# Fitting a nanobody to the helical face of a carrier domain

The site on this carrier domain-containing protein from Actinomycetes posed a mixed chemical problem. Its helices and loops exposed methionine, valine, leucine and phenylalanine side chains beside acidic residues and open backbone. A binder had to cover the greasy surface without leaving polar groups stranded. All structures here were computed, and every verdict on binding is a prediction from the modelled interface, not a measurement.

Target sequence: MTAEQTSEVAPVSAESVEAALLGFLGERVSTDITPDQDLFGSGLVSSMFAMQLVVHLEETYDIAIIGPELKLDNFRTVQSMTALVLRLRQAAGPVSGA

Starting nanobody (VHH), 122 residues: QVQLVETGGGLVQAGGSLRLSCAASGNSISNLPVGWYRQAPGKQRELVAAILGEDFTVYADSVQGRFTISRDNAKNAVYLQMNSLTPEDTAVYFCNAVVSLRSWFTGEDQYWGQGTQVTVSS

In silico complex, binder last:
């Protein structure tokens, strides 16, 4: 049995992050969302939900979104948030084998 | 360590405007999440507005469209422009800075000002 580590960190890929975000948003905004849809310009994201969304990303992917990363463009679309997560996961320490 | 001082409160007629300032001393609050909270008599403290980074702003529904939060990193300060004030806006307004957004939920690593009174008369 090639078991995964006991502390499961699901592989973080563009596809997995995008799918998870679409699912998370779909549960909360009652409409279909596309990865390139402007969440703020469309009115789908309330002020309080926007704050919760940032915290959700931090907790789900074990990343810190601080300083310059807390800019609106990083959260405007599912695609932008996916790119942010991937960038911050790489900066947070890829496997030490590198 | 950061000390926050709010200014700009006072008495204003309904329909009027006030601009609150939150000035930081000690360490910089540049790029830290900063929030304005208010507490009216007999009510729990509530978040009014926050600026999470340079341009990522959040507002309570009750103030959306009337209040604008902004920051000036060169002056190490955050501002709350309050327009179209009503008596329901009467409260002590507090400035709060946190190291990260998680701090707002954990209660740790937060810096609070002493508050400034805003009173809106009818």
């Amino acid at each position: 049995m090639t078991a995964e580590q006991t502390s499961e960190v699901a592989p973080v890929s563009a596809e997995s992050v995008e799918a998870a975000l679409l699912g998370f948003l779909g549960e909360r905004v009652s409409t279909d969302i596309t990865p390139d849809q402007d969440l703020f310009g469309s009115g789908l994201v309330s002020s309080m939900f926007a704050m919760q969304l940032v915290v959700h990303l931090e907790e789900t992917y074990d990343i810190a979104i601080i300083g310059p990363e807390l800019k609106l463009d990083n959260f405007r679309t599912v695609q932008s948030m996916t790119a942010l997560v991937l960038r911050l996961r790489q900066a947070a320490g890829p496997v030490s084998g590198a | 360590q950061v000390q926050l001082v709010e200014t700009g409160g006072g008495l204003v007629q309904a329909g009027g405007s006030l601009r609150l300032s939150c000035a930081a001393s000690g360490n910089s609050i540049s790029n830290l999440p900063v929030g304005w909270y208010r507490q009216a008599p007999g009510k729990q403290r509530e978040l009014v507005a926050a600026i999470l980074g340079e341009d990522f702003t959040v507002y309570a529904d009750s103030v959306q469209g009337r209040f604008t939060i902004s920051r000036d990193n060169a002056k190490n300060a955050v501002y709350l422009q309050m327009n179209s004030l009503t008596p329901e806006d009467t409260a002590v307004y507090f400035c709060n800075a946190v190291v990260s957004l998680r701090s707002w939920f954990t209660g740790e690593d937060q810096y609070w000002g002493q508050g400034t009174q805003v009173t809106v008369s009818s």

Numbering is sequential along each chain and follows no antibody scheme. Mutations always refer to the binder, and the parent is the best design at the time.

At the start, the binder's CDR2 lay across the target's hydrophobic patch, held by backbone hydrogen bonds to the target's Ser47, Leu70 and Leu72. CDR3 ran along the target helix from Met51 to Glu58. CDR1 touched the target's Gly67, and framework Leu47 met the target's Met48 and Met51.

## Candidate 1: L52I, F56L, R102G

Relative to the parent, L52I, F56L and R102G were predicted to weaken the association greatly, leaving no reliable pose. In CDR2, Leu52 had rested on the target's Met51 and Leu70, and Phe56 had nestled among the target's Ala50, Val54, Leu70, Lys71, Leu72 and Phe75. In CDR3, Arg102 had formed a salt bridge to the target's Glu58 and hydrogen bonds to the backbone of Glu58 and Ile63. Shrinking the ring and deleting the arginine side chain could each have been costly.

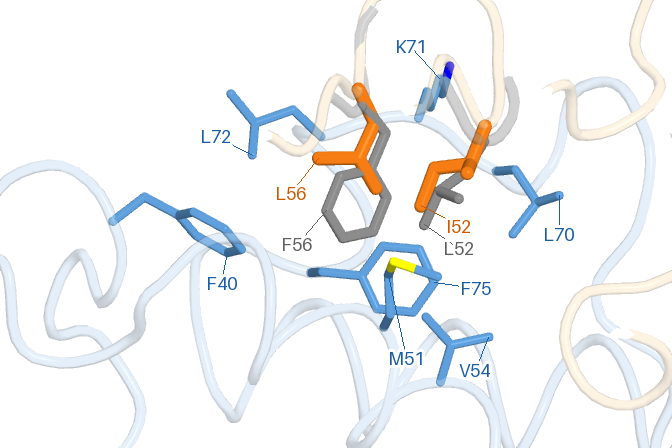
F56L and L52I near the target's Met51, Val54, Leu70 and Phe75, with old side chains gray, new ones orange and target residues blue. Dashes in these pictures mark polar contacts in a single prediction; a bond that most other predictions lack is treated as absent in the text.

## Candidate 2: G53P, R102W

G53P with R102W made the modelled binder far less sticky, and it found no dependable placement. Gly53 in CDR2 had made a backbone hydrogen bond with the target's Leu70. Proline restricts the backbone and has no amide hydrogen, while tryptophan cannot replace arginine's charge. Either could account for the result.

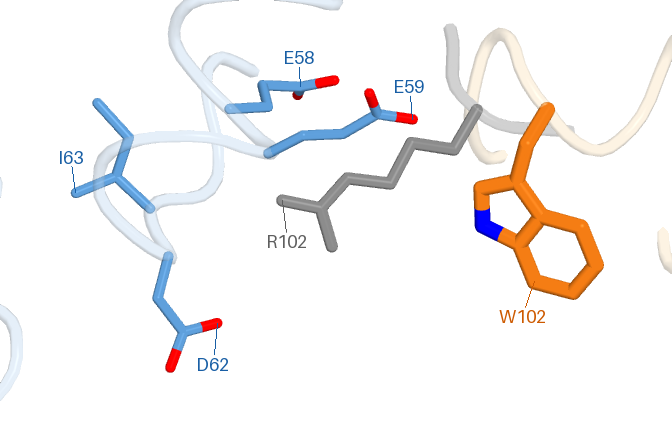
R102W laid onto the parent's pose, beside the target's Glu58, Glu59, Asp62 and Ile63.

## Candidate 3: R102Y, F105L

The CDR3 pair R102Y and F105L was probably looser than the parent. Tyr102 leaned on the target's Glu59, but the salt bridge and the hydrogen bonds to the target backbone were gone. Leu105 kept the phenylalanine's contact with the target's Val55, so the lost polar interactions seemed the likelier cause.

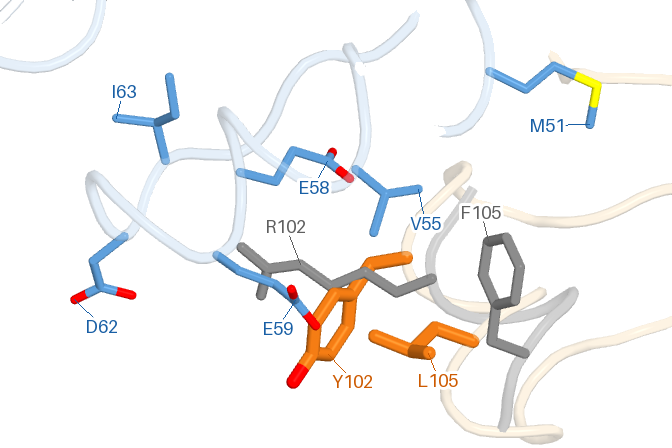
R102Y and F105L beside the target's Val55, Glu58 and Glu59.

## Candidate 4: D55E, F56I

D55E and F56I sharply weakened the predicted association, and no trustworthy complex emerged. Asp55 in CDR2 had hydrogen-bonded to the backbone of the target's Leu72. Glutamate keeps the charge but moves it a carbon farther out, which may spoil such a bond. Isoleucine, short and branched, may also have failed to fill the space of the phenyl ring.

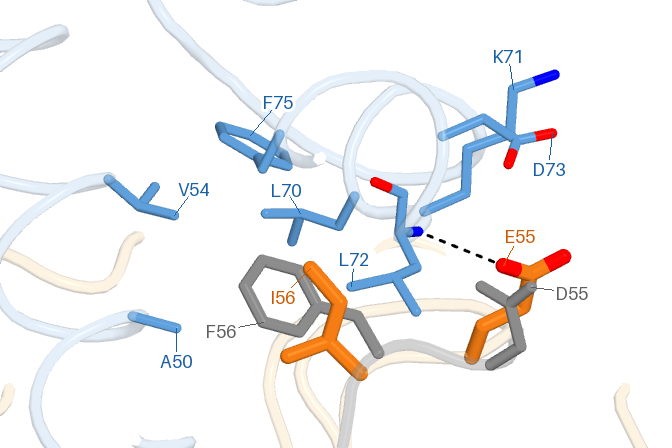
F56I and D55E near the target's Ala50, Val54, Leu72 and Phe75.

## Candidate 5: L52I, D55E, V58Q

With L52I, D55E and V58Q, the binder was computed to be much less sticky and had no convincing pose. Val58 in CDR2 had sat against the target's Ser47, Met48 and Met51, a largely nonpolar spot for glutamine's amide. The other mutations had both appeared in earlier unsuccessful combinations, so no single cause stood out.

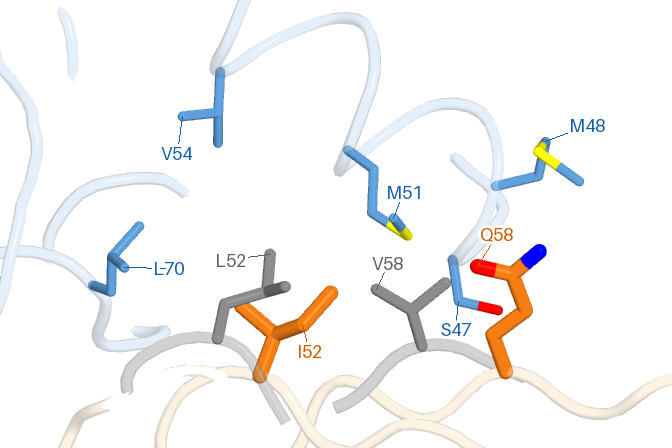
V58Q and L52I near the target's Ser47, Met48, Met51 and Leu70.

## Candidate 6: G53D, F56N

G53D with F56N was expected to be far looser than the parent, and its placement was uncertain. Asparagine put a small polar group where the ring had met hydrophobic side chains. Aspartate added bulk and charge where the binder's backbone approached the target's Leu70. Burying either would plausibly cost more in lost hydration than it returned.

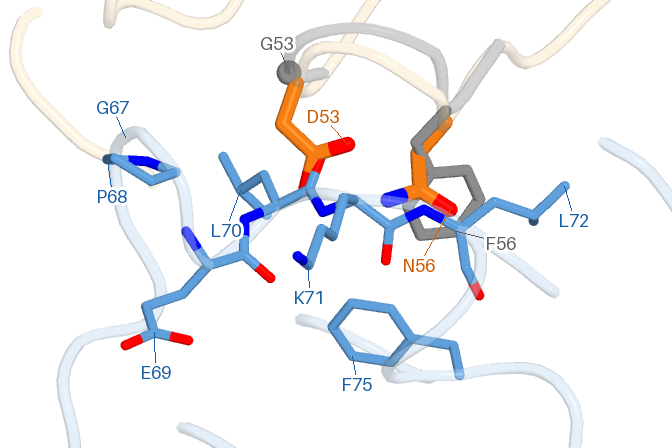
F56N and G53D laid onto the parent's pose, near the target's Glu69, Leu70, Leu72 and Phe75.

## Candidate 7: G53M, D55E, F56Y

G53M, D55E and F56Y greatly weakened the modelled association, again without a reliable pose. Tyrosine preserved the ring, but its hydroxyl would need room and a partner in a greasy pocket. Since the glycine by the target's Leu70 and the aspartate by Leu72 changed too, this was no clean test of tyrosine.

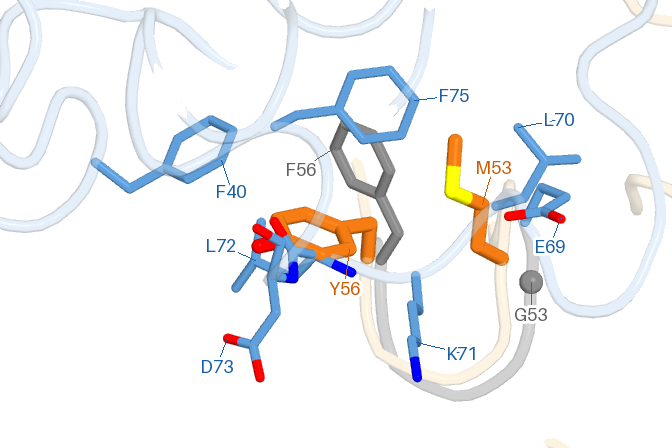
F56Y and G53M laid onto the parent's pose, near the target's Phe40, Leu70, Leu72 and Phe75.

## Candidate 8: V98R, W104L

V98R and W104L, both in CDR3, rendered the binder stickier in the prediction, and this candidate became the parent. Position 98 made no steady contact before or after, and Leu104 gave up the tryptophan's contact with the target's Met51.

The gains lay elsewhere. The binder's Arg102 moved its salt bridge from the target's Glu58 to Asp62 and added a hydrogen bond from its own backbone to Glu58, while the binder's Phe105 reached the target's Glu59. The loop may have settled differently, though neither mutation could be credited alone.

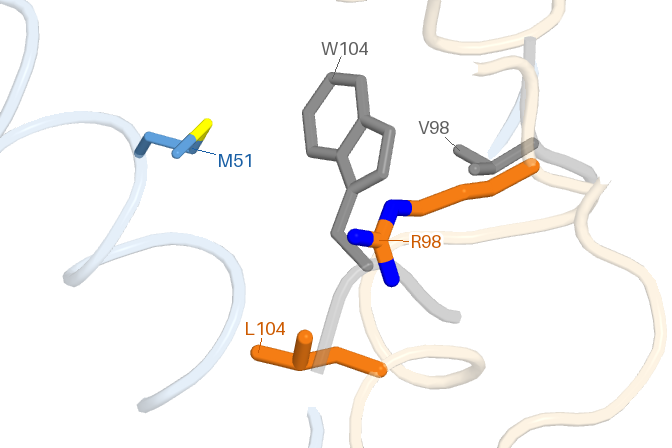
W104L and V98R, with the target's Met51.

## Candidate 9: L101S, F105R

L101S with F105R was probably looser than the new parent. Leu101 in CDR3 had covered the target's Val54 and Val55, whereas serine made a hydrogen bond to the target's Glu58 instead. Arg105 lost the phenylalanine's contacts with the target's Val55 and Glu59 and found no steady partner. An exposed hydrogen bond was apparently poor compensation for the lost packing.

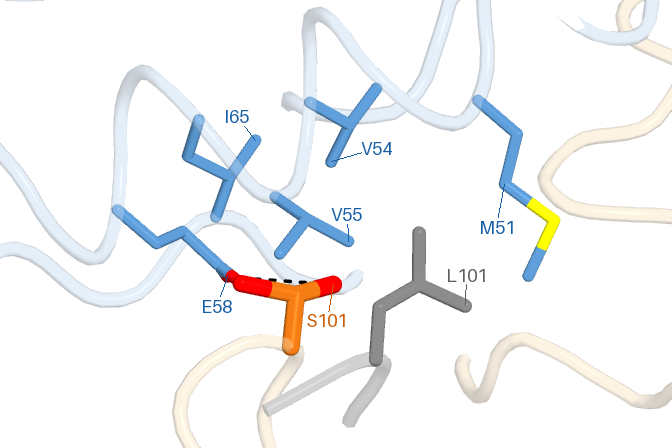
L101S near the target's Met51, Val54, Val55 and Glu58.

## Candidate 10: P33Q, D55I, V99Y

P33Q, D55I and V99Y were predicted to weaken the association severely, and the pose could not be trusted. Pro33 in CDR1 had rested on the target's Leu70, and Val99 in CDR3 had only grazed the target's Ile66. Isoleucine's side chain cannot make Asp55's hydrogen bond to the target's Leu72, although losing the rigid proline or adding a bulky tyrosine may also have mattered.

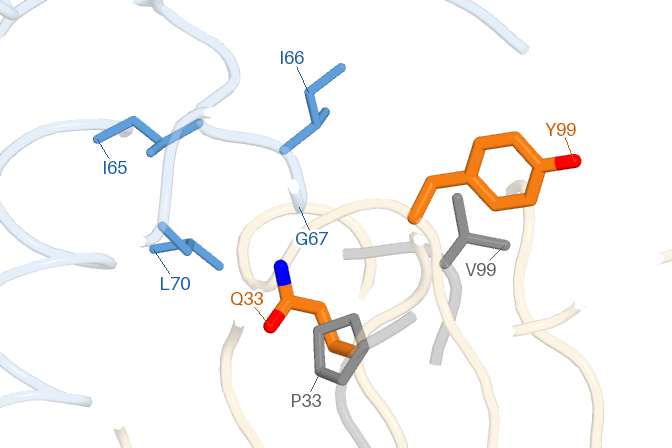
P33Q and V99Y near the target's Ile65, Ile66, Gly67 and Leu70.

## Candidate 11: F56L, V58H, F105H

F56L, V58H and F105H left the modelled binder far less sticky, with no credible placement. The pocket by the target's Leu72 and Phe75 again lost its ring, and polar imidazoles replaced the hydrocarbon against the target's Met48, Met51 and Val55. Each change plausibly eroded hydrophobic contact.

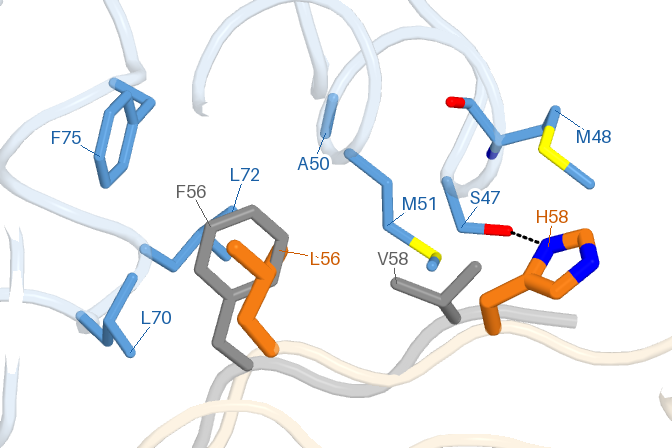
F56L and V58H near the target's Met48, Met51, Leu72 and Phe75.

## Candidate 12: G53T, T57S, S100T

The combination of G53T, T57S and S100T was probably looser than the parent. Thr53 packed against the target's Leu70 and hydrogen-bonded to its backbone, where glycine had by now only brushed it. Ser57 in CDR2 remained marginal at the target's Ser47, and Thr100 in CDR3 lost faint contacts with the target's Glu58 and Ile66.

The binder's Leu101 traded the target's Val55 for Leu70, and its Leu104 and Phe105 reached the target's Met51. However, the binder's Pro33 left Leu70, and its Asp55 lost the bond to the target's Leu72. The new contacts may have come at the price of a better-seated CDR2.

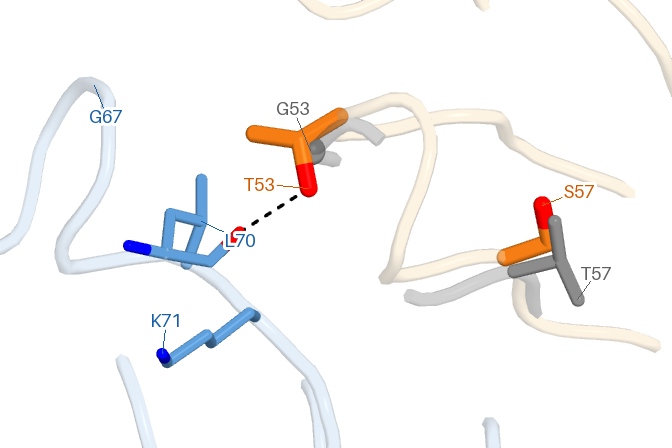
G53T and T57S, with the target's Gly67, Leu70 and Lys71.

## Candidate 13: V99R, F105L

V99R with F105L left the predicted association about where it was, and the parent was retained. Arg99 skimmed the target's Ile66, as valine had. Leu105 touched the target's Val55 and Glu59 only lightly, suggesting that the ring's firmer packing there was dispensable.

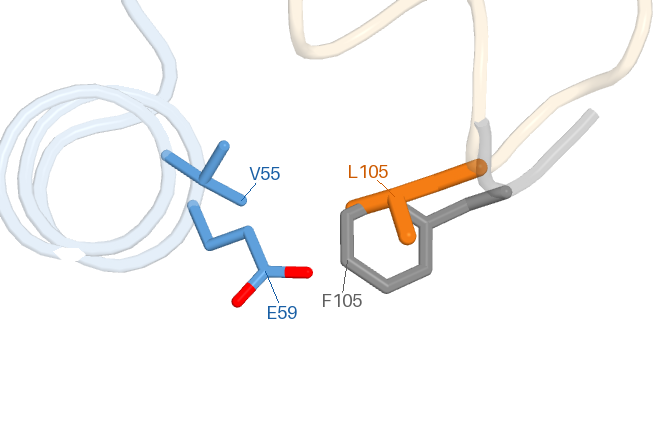
F105L beside the target's Val55 and Glu59.

## Candidate 14: E54D, F105L

E54D with F105L made the binder stickier in the model, and both mutations were carried forward. Glu54 in CDR2 had just reached the target's Leu70, and Phe105 had lain on the target's Val55 and Glu59. Neither replacement made a steady contact, so the contacts did not explain the gain. Comparison with candidate 13 hinted at the shorter acid, but position 99 differed too.

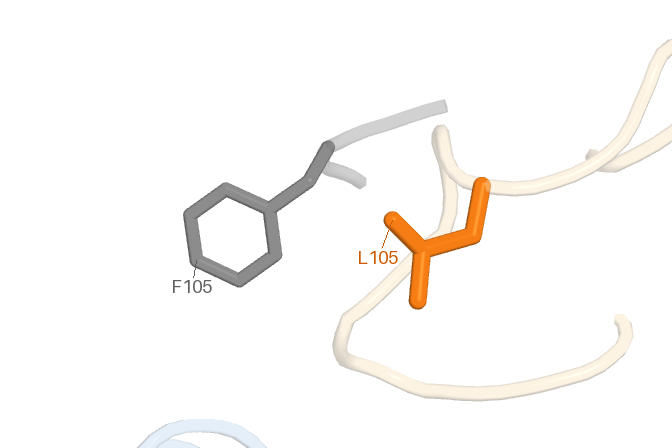
F105L with the old binder laid onto the new pose, where no target residue is close enough to be drawn.

## Candidate 15: L52G, L101R

L52G with L101R was expected to be far looser than the parent, and no dependable pose was found. Both leucines had contacted the target's Met51, with Leu52 also on the target's Leu70 and Leu101 on its Val54. Glycine would leave a gap and arginine would bring charge onto nonpolar surface, plausibly undoing the packing from both loops.

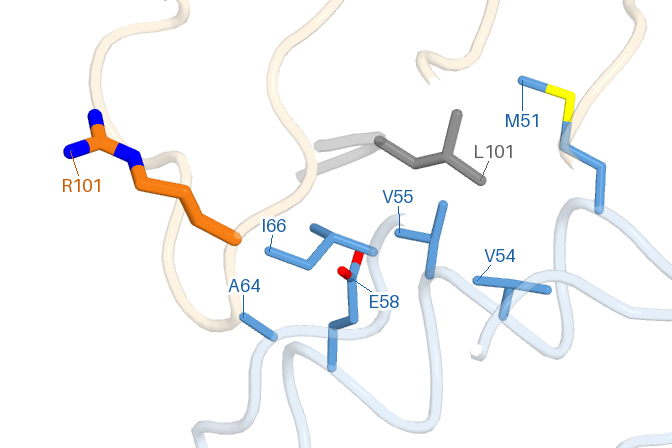
L101R laid onto the parent's pose, near the target's Met51, Val54, Val55 and Glu58.

## Candidate 16: V58L, R102K

V58L and R102K, conservative as they looked, greatly weakened the predicted association. Leu58 kept the target's Ser47 and Met51 but lost Met48, and the binder's Leu52 came off Met51. Lys102 lay on the target's Val55 and formed a salt bridge with Glu59, giving up arginine's bridge to Asp62 and its hydrogen bonds with Glu58. Keeping hydrophobicity and charge was apparently not enough, though either change in shape could have been responsible.

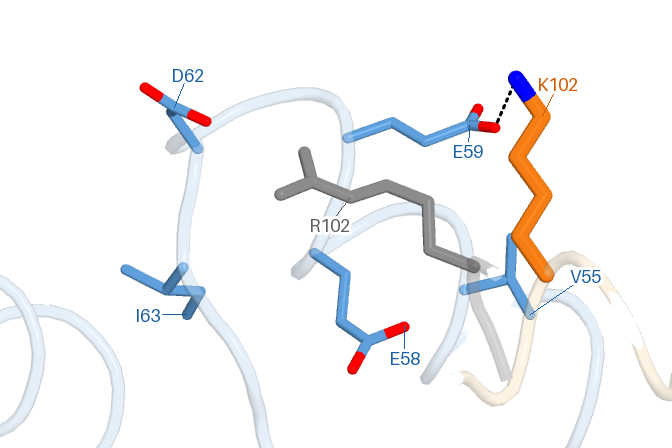
R102K near the target's Val55, Glu58, Glu59 and Asp62.

## Candidate 17: N31D, L52V, V99R

N31D, L52V and V99R produced a binder computed to be stickier, and it became the parent. Asp31 in CDR1 and Arg99 lost slight contacts with the target's Gly67 and Ile66, respectively. Val52 kept the target's Met51 while releasing Leu70, and the binder's Asp55 gained packing on the target's Lys71. The smaller valine may have let CDR2 sit more comfortably, but its share could not be separated from the charge changes.

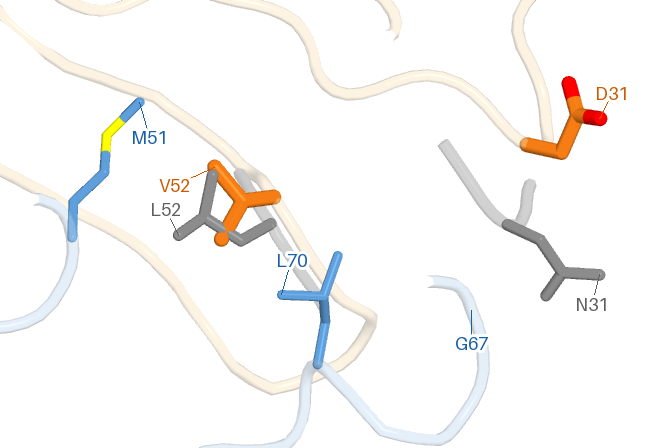
L52V and N31D near the target's Met51, Gly67 and Leu70.

## Candidate 18: L104F, T106D

L104F with T106D in CDR3 was probably looser than the parent. Leu104 had by now settled on the target's Met51, but phenylalanine made no steady contact, and neither residue at 106 did. The binder's Pro33 and Val52 gained the target's Leu70, and its Leu47 gained Met51. Meanwhile the binder's Asp55, Phe56 and Arg102 lost the target's Lys71, Leu70 and Val55, respectively. The larger ring may have shifted the fit, or the added carboxylate may have been unwelcome near an acidic helix.

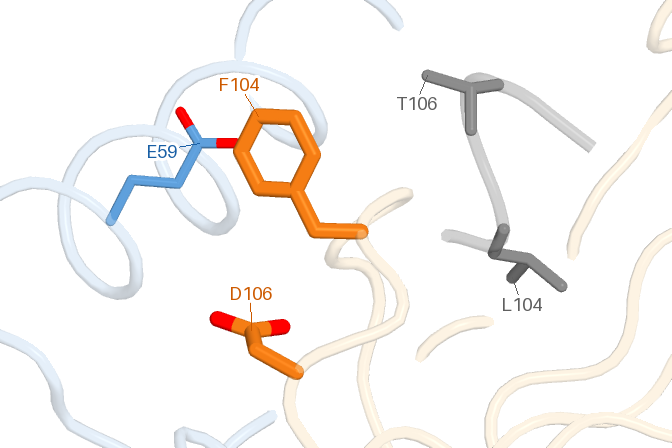
L104F and T106D with the old binder laid onto the new pose, near the target's Glu59.

## What this target wants from a binder

Candidate 17 was the best design overall. It carried N31D, L52V, E54D, V98R, V99R, W104L and F105L, had a confidently modelled interface, and was predicted to bind far better than the starting nanobody.

Final sequence: QVQLVETGGGLVQAGGSLRLSCAASGNSISDLPVGWYRQAPGKQRELVAAIVGDDFTVYADSVQGRFTISRDNAKNAVYLQMNSLTPEDTAVYFCNARRSLRSLLTGEDQYWGQGTQVTVSS

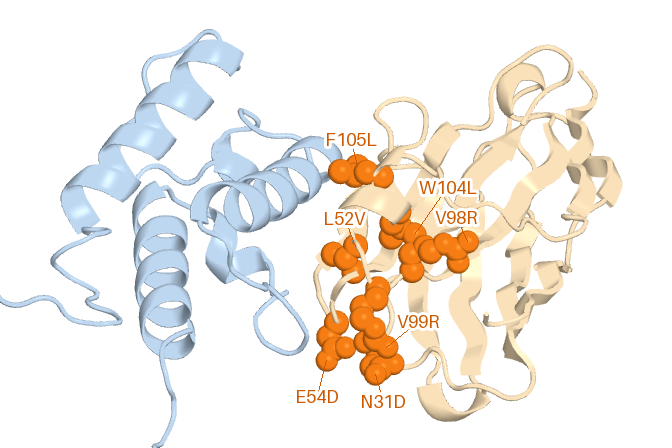
The final complex, with the target pale blue, the binder pale orange and side chains that differ from the start as orange spheres.

The predictions favored an intact CDR2 core. The binder's Phe56 lay among the target's Ala50, Val54, Leu70, Leu72 and Phe75, and its compact Val58 met the target's Ser47, Met48 and Met51, with framework Leu47 also on Met48. The binder's Asp55 side chain bonded to the target's Leu72 backbone, and the backbone of its Tyr59 to the target's Ser47. Every candidate that altered binder position 53, 55, 56 or 58 fared worse, although always with other mutations present.

Around the target's Met51, the models favored aliphatic side chains: valine at binder position 52 and leucines at 101, 104 and 105 all touched it in the final complex. Beside the acidic part of the helix they favored arginine at 102, whose salt-bridge partner moved from the target's Glu58 to Asp62 and finally Glu59. No candidate with glycine, tryptophan, tyrosine or lysine there matched its parent.

New charges were accommodated at binder positions 31, 98 and 99, which had no steady target contact in the improved designs. The predictions argued against polar groups on the hydrophobic patch, against replacing Gly53, and against assuming that a conservative swap in the core would be harmless.